# Variants of a minibinder against D-alanine–D-alanine ligase

The binder covered a patch of D-alanine–D-alanine ligase where helices met several loops, and where charged and polar side chains lay among aliphatic and aromatic ones. This bacterial enzyme makes a dipeptide needed for the cell wall. All structures and binding effects described here were predicted, and none was measured.

Target sequence: MEPRESGKQRVAVLFGGQSTEHEVSLRSSMNVIRAIDRQKYDLTLIGVDKHGRWTLCDEQDYLLNADNPAAIRLAPARCYLAVVPGQSGAQLIDAANGQPFPSIDVAFSVLHGASGEDGSVQGLLRVLNIPYAGPDVLGSAVCMDKDMTKRVLRDAGVPVTPSVTLLRTGDAAPDVDAIIGQLGLPLFIKPASQGSSVGVSKVTDRAGFAAALALAFRYDAKVLVEQGISGREIETAVLGNDSPEVSVCGEILANDEFYAYDTKYLKGAQAGLVIPAALPAPIADALRQMAREAYLALGCSVMARVDFFLTDQGQILLNEVNTLPGFTSISMYPKLWEASGLDYPALVDRLIVLARASARQNAEIR

Starting design, a 79-residue minibinder: MYIVLLKPRGSSKWRIAAVKTREEAEEFAREHPGESFIFNLSDPDEEKELLEKAGEYFGLREEYAIDVLFYLHFQLEQR

The predicted pose of the binder on its target:
Amino acid sequence: MEPRESGKQRVAVLFGGQSTEHEVSLRSSMNVIRAIDRQKYDLTLIGVDKHGRWTLCDEQDYLLNADNPAAIRLAPARCYLAVVPGQSGAQLIDAANGQPFPSIDVAFSVLHGASGEDGSVQGLLRVLNIPYAGPDVLGSAVCMDKDMTKRVLRDAGVPVTPSVTLLRTGDAAPDVDAIIGQLGLPLFIKPASQGSSVGVSKVTDRAGFAAALALAFRYDAKVLVEQGISGREIETAVLGNDSPEVSVCGEILANDEFYAYDTKYLKGAQAGLVIPAALPAPIADALRQMAREAYLALGCSVMARVDFFLTDQGQILLNEVNTLPGFTSISMYPKLWEASGLDYPALVDRLIVLARASARQNAEIR
Amino acid sequence: MYIVLLKPRGSSKWRIAAVKTREEAEEFAREHPGESFIFNLSDPDEEKELLEKAGEYFGLREEYAIDVLFYLHFQLEQR
């Protein structure tokens, strides 16, 4: 099979995966594939099943029950893929017969969750000499670990939500009273390297601390205890490499009582999104400048979503950086760019171009 | 998974929640007095009815409503 018949660059779209975000990832892939400019690009679709196997997919029939989250799944595999490092082309082969597939020029992944966001897939793609549409190994890994993110940003002078990091290493029990004295109440206890809602508990009194900590430790050996911040939740989208652009600010409006008693469903759908956020211009400018500074300090490239608290006293605190934001029709990152004048297809094309530019710059730094 | 559409008493706005069982859905509806509907997403007919009500009560295009259901499913699977 010859990879260059069309003369177009070939984009691999990766989706699915072993994480609990498998179904959302499949849904996001539909949006991304639909948006890719076929006059510029050919596609290779790589479905990762729930056992982590890489399968070759056909755009016409790779999904069953695509409109139902309880029933959506990958169609039966046509073949399983194996990787071949060190070749000048054809990085992928049929695992059963060794048949090579067309060379991949760039990867666009919507593999949300573990391995897809923590540098693992990025590292594999780097070994295969495939440019990736997102932050590379280090940027992905640092942003995934909330403790490491805060350490880097504090060193760079970027204000972050106050926190204490705890380890499940067999050390003596934490000094709960000292932590509460330092951070106040309420607190949020969360795993360091999980999605924003996974294993997260709000602690309103001392009595709830131990159970919240135990829950968070089920998901990570490293846990953060964060000060509860009263204020507004502001998000920005960042796009670029060494001269990144920042979108208009968006705001998430939460329904405190309703969300406290339900399954903590989608903030945007439940609370509404306000884009652009209603902010005085100096505040919006400061948020956007801080987003740019954090993005660069963390070694991000191509894209990230930067999430902030704006306190009741007007203080800006960076909450987290997401290097693989959602790409569904309700996801904040694409909506922020749409409101900034860059529509979804143009966004996807820009990400692919940036991925290749980033890889060329890195190759020049020998 | 079960979806609860709820308009709390005294509210002009509809809310949406996802839970794992019908018993949880019924308890959720009891804890929040108001108008409510419960849908079983494992039943394709109930999903269709849910999408129709989302269009009627929220003014949501079907594509957006489906994406909300996918996000709620993800949130529920975290538990």

Every edit was made in the binder. Each trial was built on and compared with the reference, meaning the best design up to that point, which at first was the starting design.

## Trial 1: I66R and Y71R

With I66R and Y71R together, the design ranked far worse than the reference. In the binder's third helix, Ile66 had rested against target Arg27 and Asp67, and Tyr71 against target Tyr265 and Leu266. The variant could not be placed reliably on the target. Exchanging nonpolar and aromatic surface for flexible, charged side chains probably spoiled the packing, though neither edit could be blamed alone.

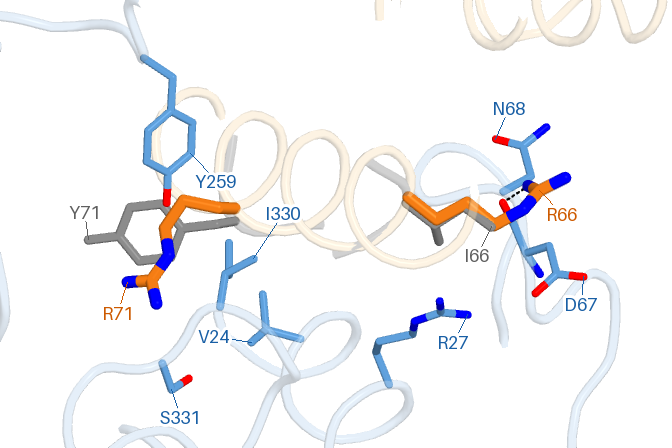
The Y71R and I66R edits, with old side chains in gray, new ones in orange, and target residues including Arg27, Asp67, Tyr259 and Ile330 in blue. These views use one predicted model apiece and draw its polar contacts as dashes; only those that persist from model to model count as bonds in the text.

## Trial 2: H32Y and Q78I

The combination of H32Y and Q78I ranked worse. Binder His32, in a loop, had made no consistent contact, whereas Gln78 in the third helix had hydrogen-bonded to target Thr20 and leaned on target Val198. The variant's binding mode was uncertain. An isoleucine side chain cannot form that hydrogen bond, a plausible cost, but an effect of binder Tyr32 could not be excluded.

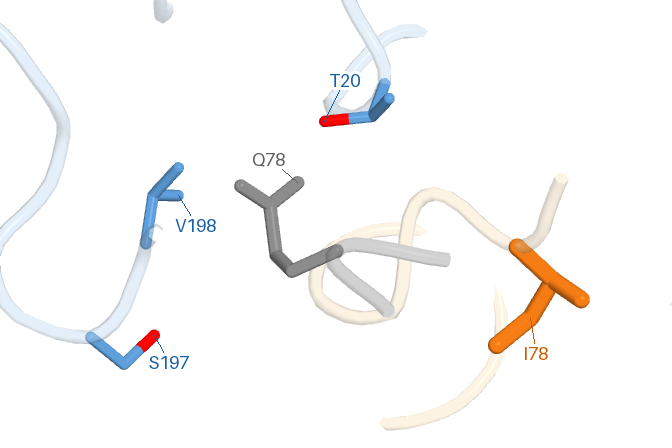
Q78I near target Thr20, Ser197 and Val198, with the variant laid onto the reference pose.

## Trial 3: F70M

On its own, F70M ranked far worse. Binder Phe70, in the middle of the third helix, had nestled between Glu23, Val24 and Arg27 of a target helix and Asp67, Asn68, Pro69 and Ile72 of a target loop. No dependable complex emerged with methionine. Since methionine is also hydrophobic, the site appeared to need something more specific, probably the broad, rigid face of the ring.

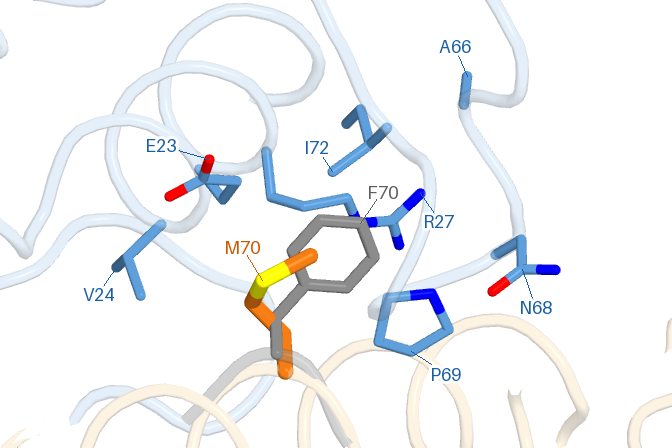
F70M among target Glu23, Val24, Arg27, Pro69 and Ile72.

## Trial 4: D67Q

The D67Q variant ranked far worse. From the third helix, binder Asp67 had formed a salt bridge with target Arg27, hydrogen-bonded to the backbone and side chain of target Ser329, and touched target Thr328 and Ile330. The glutamine variant had no trustworthy placement. Being neutral and longer, glutamine would forfeit the salt bridge and probably fit the hydrogen-bond geometry poorly.

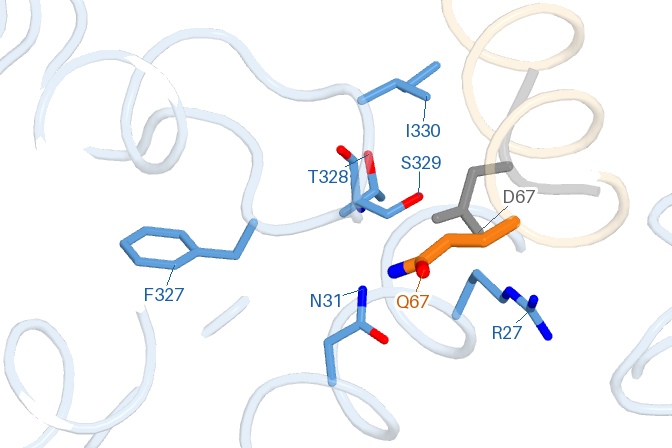
D67Q laid onto the reference pose, with target Arg27, Thr328, Ser329 and Ile330.

## Trial 5: I66Q and F70V

Pairing I66Q with F70V gave a design that ranked far worse. Binder Ile66 and Phe70, a helical turn apart, had both lain against target Arg27 and Asp67, and the variant's position on the target was unresolved. Valine is too small to replace the ring, and glutamine makes a nonpolar contact polar. The result agreed with the sensitivity to F70M but did not isolate either edit.

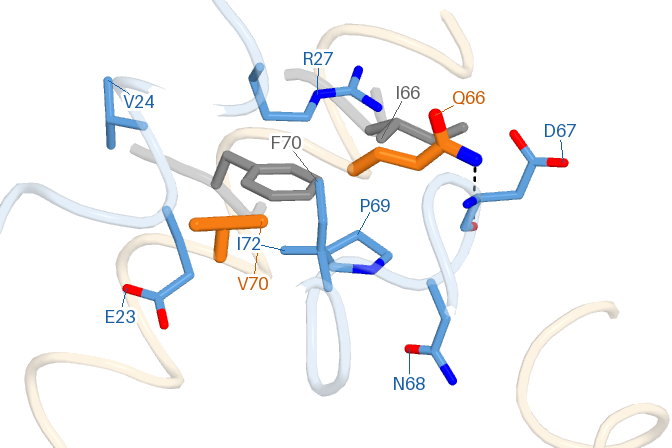
F70V and I66Q with target Val24, Arg27, Asp67 and Pro69.

## Trial 6: F74K

F74K ranked far worse than the reference. Binder Phe74, a turn beyond Phe70, had covered target Thr20, Glu21 and Val24. With lysine, no convincing bound arrangement was found. The nearby glutamate might have suited a positive charge, but losing the ring's packing seemed to matter more.

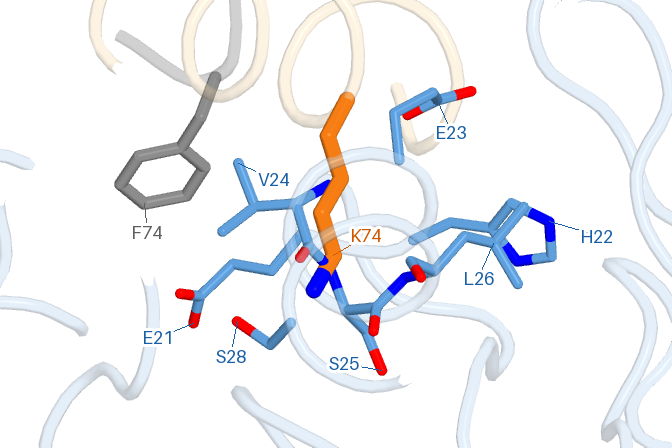
F74K laid onto the reference pose, beside target Glu21, Glu23 and Val24.

## Trial 7: R79L

R79L left the ranking about the same, and the starting design remained the reference. Arg79, the binder's last residue, had no persistent partner on the target. In a shifted pose, Leu79 only grazed target Thr263, Tyr265 and Leu266. Such light contact at a chain end probably buried too little surface to help.

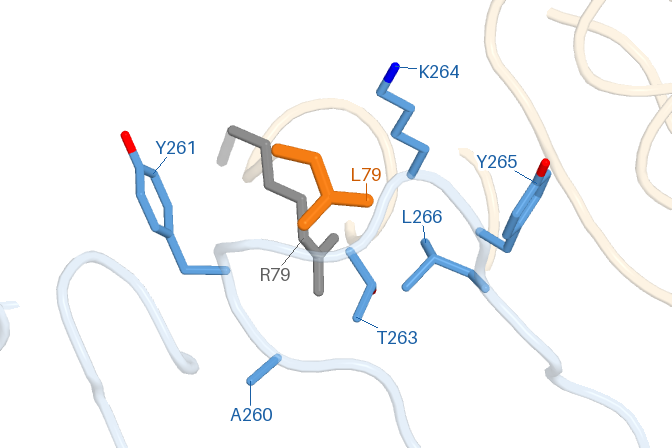
R79L near target Thr263, Tyr265 and Leu266.

## Trial 8: Y64E

The Y64E variant ranked far better and became the reference. Binder Tyr64, early in the third helix, had lain against target Ser329 and Ile330. Glu64 kept the contact with target Ile330 and added a salt bridge to target Lys335. The pose shifted, and binder Glu63 gained a backbone hydrogen bond to target Ser329. The gain could have come from the charge pairing, from the helix settling differently without the bulky ring, or from both.

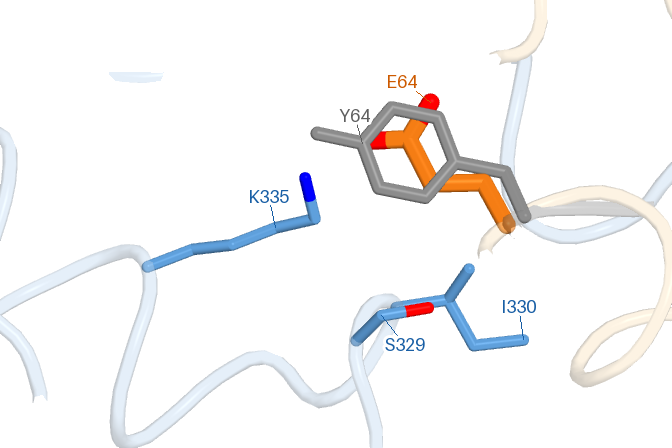
Y64E with target Ser329, Ile330 and Lys335.

## Trial 9: I16M

I16M ranked about level with the new reference and was not kept. In the binder's second strand, Ile16 had brushed target Tyr259, Leu266 and Lys267. Met16 lay against target Phe258 and made backbone-to-backbone hydrogen bonds with target Glu257 and Tyr259. Binder Lys13 gained a salt bridge to target Asp256, and binder Arg15 met target Tyr259.

However, binder Glu24 came close to the like charge of target Asp262. The binder also lost the Glu64 salt bridge to target Lys335, the His73 contact with target Glu23 and the Gln78 hydrogen bond to target Thr20. Gains along the strand may have been offset by losses along the helix.

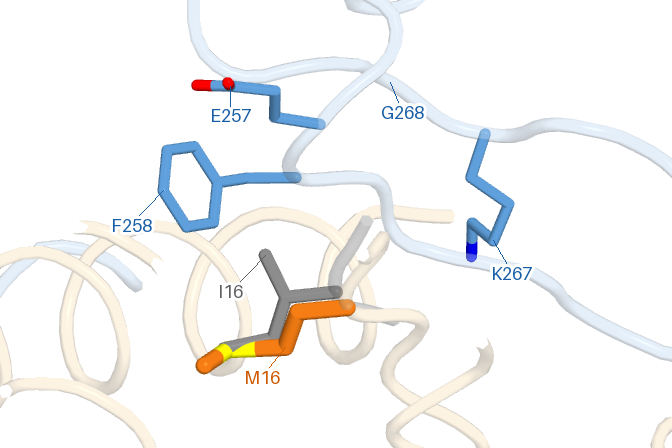
I16M beside target Glu257, Phe258 and Lys267.

## Trial 10: L41V and E77K

Together, L41V and E77K ranked better, and both were carried forward. In a binder loop, Val41 did what Leu41 had done, making a backbone hydrogen bond to target Asn68 and resting on target Pro69. In the third helix, binder Glu77 had lacked a stable contact, whereas Lys77 formed a salt bridge with target Glu23, lay against target Thr20 and hydrogen-bonded to its backbone. The pose shifted, and binder His73 lost contact with target Glu23. The lysine's new interactions offered the likelier explanation, but the edits were not tested apart.

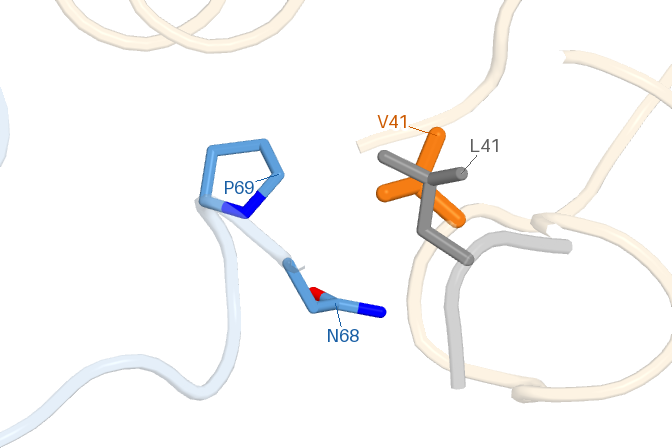
L41V with target Asn68 and Pro69.

## Trial 11: F74Y

The ranking was essentially unchanged by F74Y, so the reference kept phenylalanine. Binder Tyr74 covered target Thr20, Glu21 and Val24 just as Phe74 had. Set beside F74K, this suggested that the aromatic ring was the useful feature and that an added hydroxyl was merely tolerated.

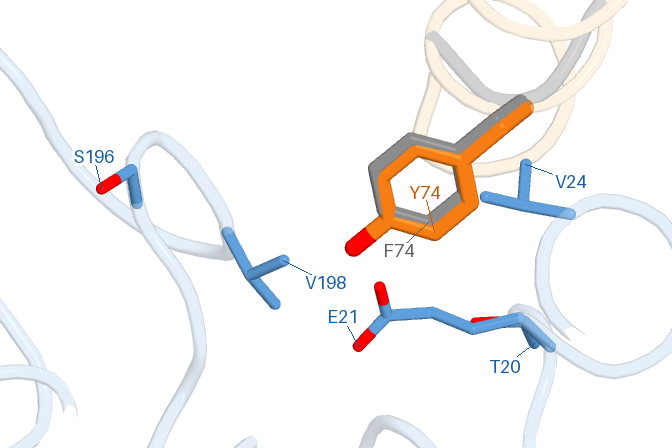
F74Y with target Thr20, Glu21, Val24 and Val198.

## Trial 12: R15E

R15E ranked about the same and was set aside. In the reference, Arg15 of the binder's second strand sat near the like charge of target Lys267. Glu15 removed that pairing but found no lasting contact of its own. Any repulsion there had probably been weak.

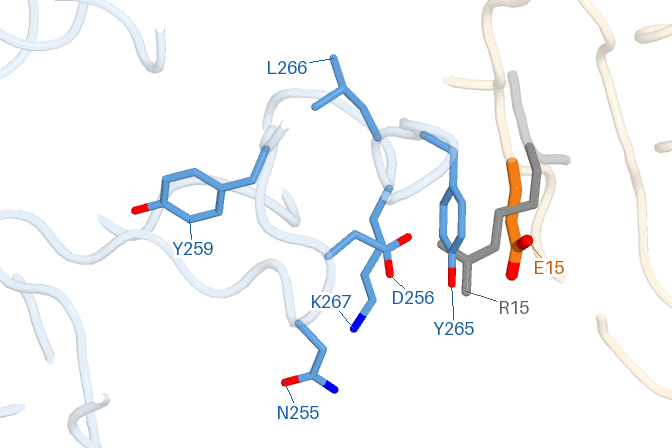
R15E near target Asp256, Tyr259 and Lys267.

## Trial 13: E47Y

With E47Y the design ranked better and became the reference. Glu47, in the binder's second helix, had touched and hydrogen-bonded to target Asn68. Tyr47 instead hydrogen-bonded to the backbone of target Asp67 and spread across target Asp67, Asn68 and Pro69. The ring probably covered this loop more fully, and removing a negative charge near the target's aspartate may also have helped.

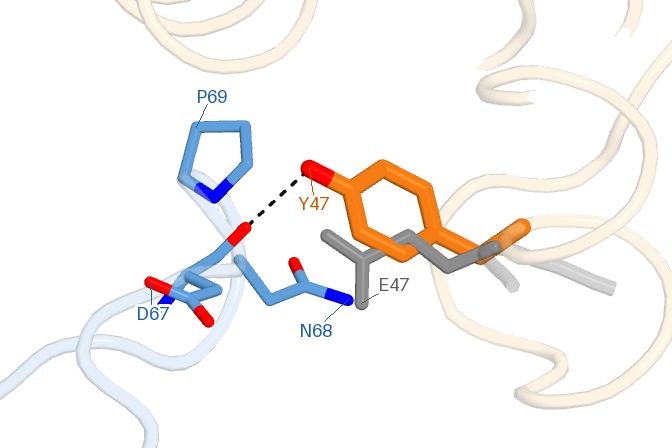
E47Y with target Asp67, Asn68 and Pro69.

## Trial 14: L60Y and E63G

The variant carrying L60Y and E63G ranked worse, and neither edit was kept. Binder Leu60, in a loop, had no regular contact, and Tyr60 only skimmed target Phe258. In the third helix, binder Glu63 had formed a salt bridge with target Arg34 and held target Ser329 through packing and a backbone hydrogen bond. Gly63 made only faint contact with target Arg27 and Ser329.

Elsewhere, binder His73 regained contact with target Glu23, while binder Val41 and Tyr47 lost their packing against target Pro69 and Asp67, respectively. The lost salt bridge and glycine's poor helix propensity were plausible causes, although L60Y may have contributed.

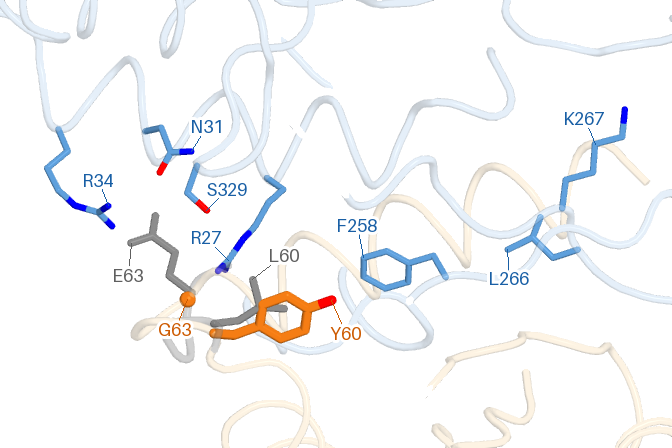
E63G and L60Y with target Arg27, Arg34, Phe258 and Ser329.

## The final design

The best design came from trial 13. It carried L41V, E47Y, Y64E and E77K, ranked far better than the start, and had a confidently predicted interface.

Final sequence: MYIVLLKPRGSSKWRIAAVKTREEAEEFAREHPGESFIFNVSDPDEYKELLEKAGEYFGLREEEAIDVLFYLHFQLKQR

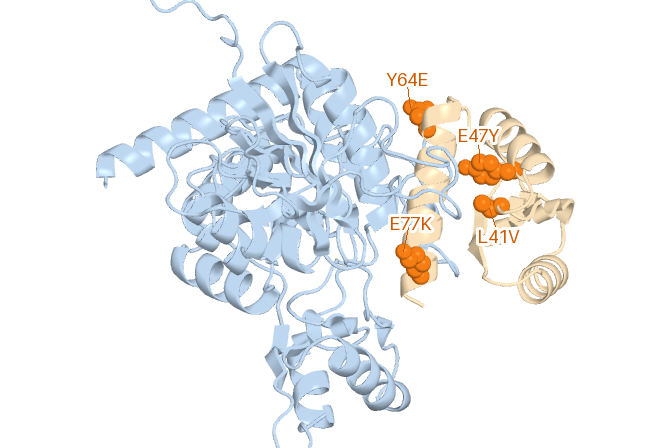
The whole final complex, with the target in pale blue, the binder in pale orange, and side chains that differ from the start as orange spheres.

## What this target wants from a binder

The predictions favored an interface carried by the binder's third helix. They preferred phenylalanine at position 70, between the target's helix and loop, and an aromatic ring at 74, where phenylalanine and tyrosine served about equally. Position 67 suited a short acidic side chain linking target Arg27 and Ser329. Keeping binder Glu63, Ile66, Tyr71 and Gln78 also appeared favorable, although these were changed only in paired edits.

Around that core, the predictions favored glutamate over tyrosine at binder position 64, though its salt bridge to target Lys335 was not retained in the final model. They also favored Tyr47 against the target loop around Asn68, and Lys77 facing target Glu23, the latter tested only alongside L41V. The edits at binder positions 15, 16 and 79 made little difference. For predicted binding, the changes to avoid were removing the central aromatic rings, replacing binder Asp67 with a longer neutral residue, and putting positive charges in place of the helix's nonpolar contacts.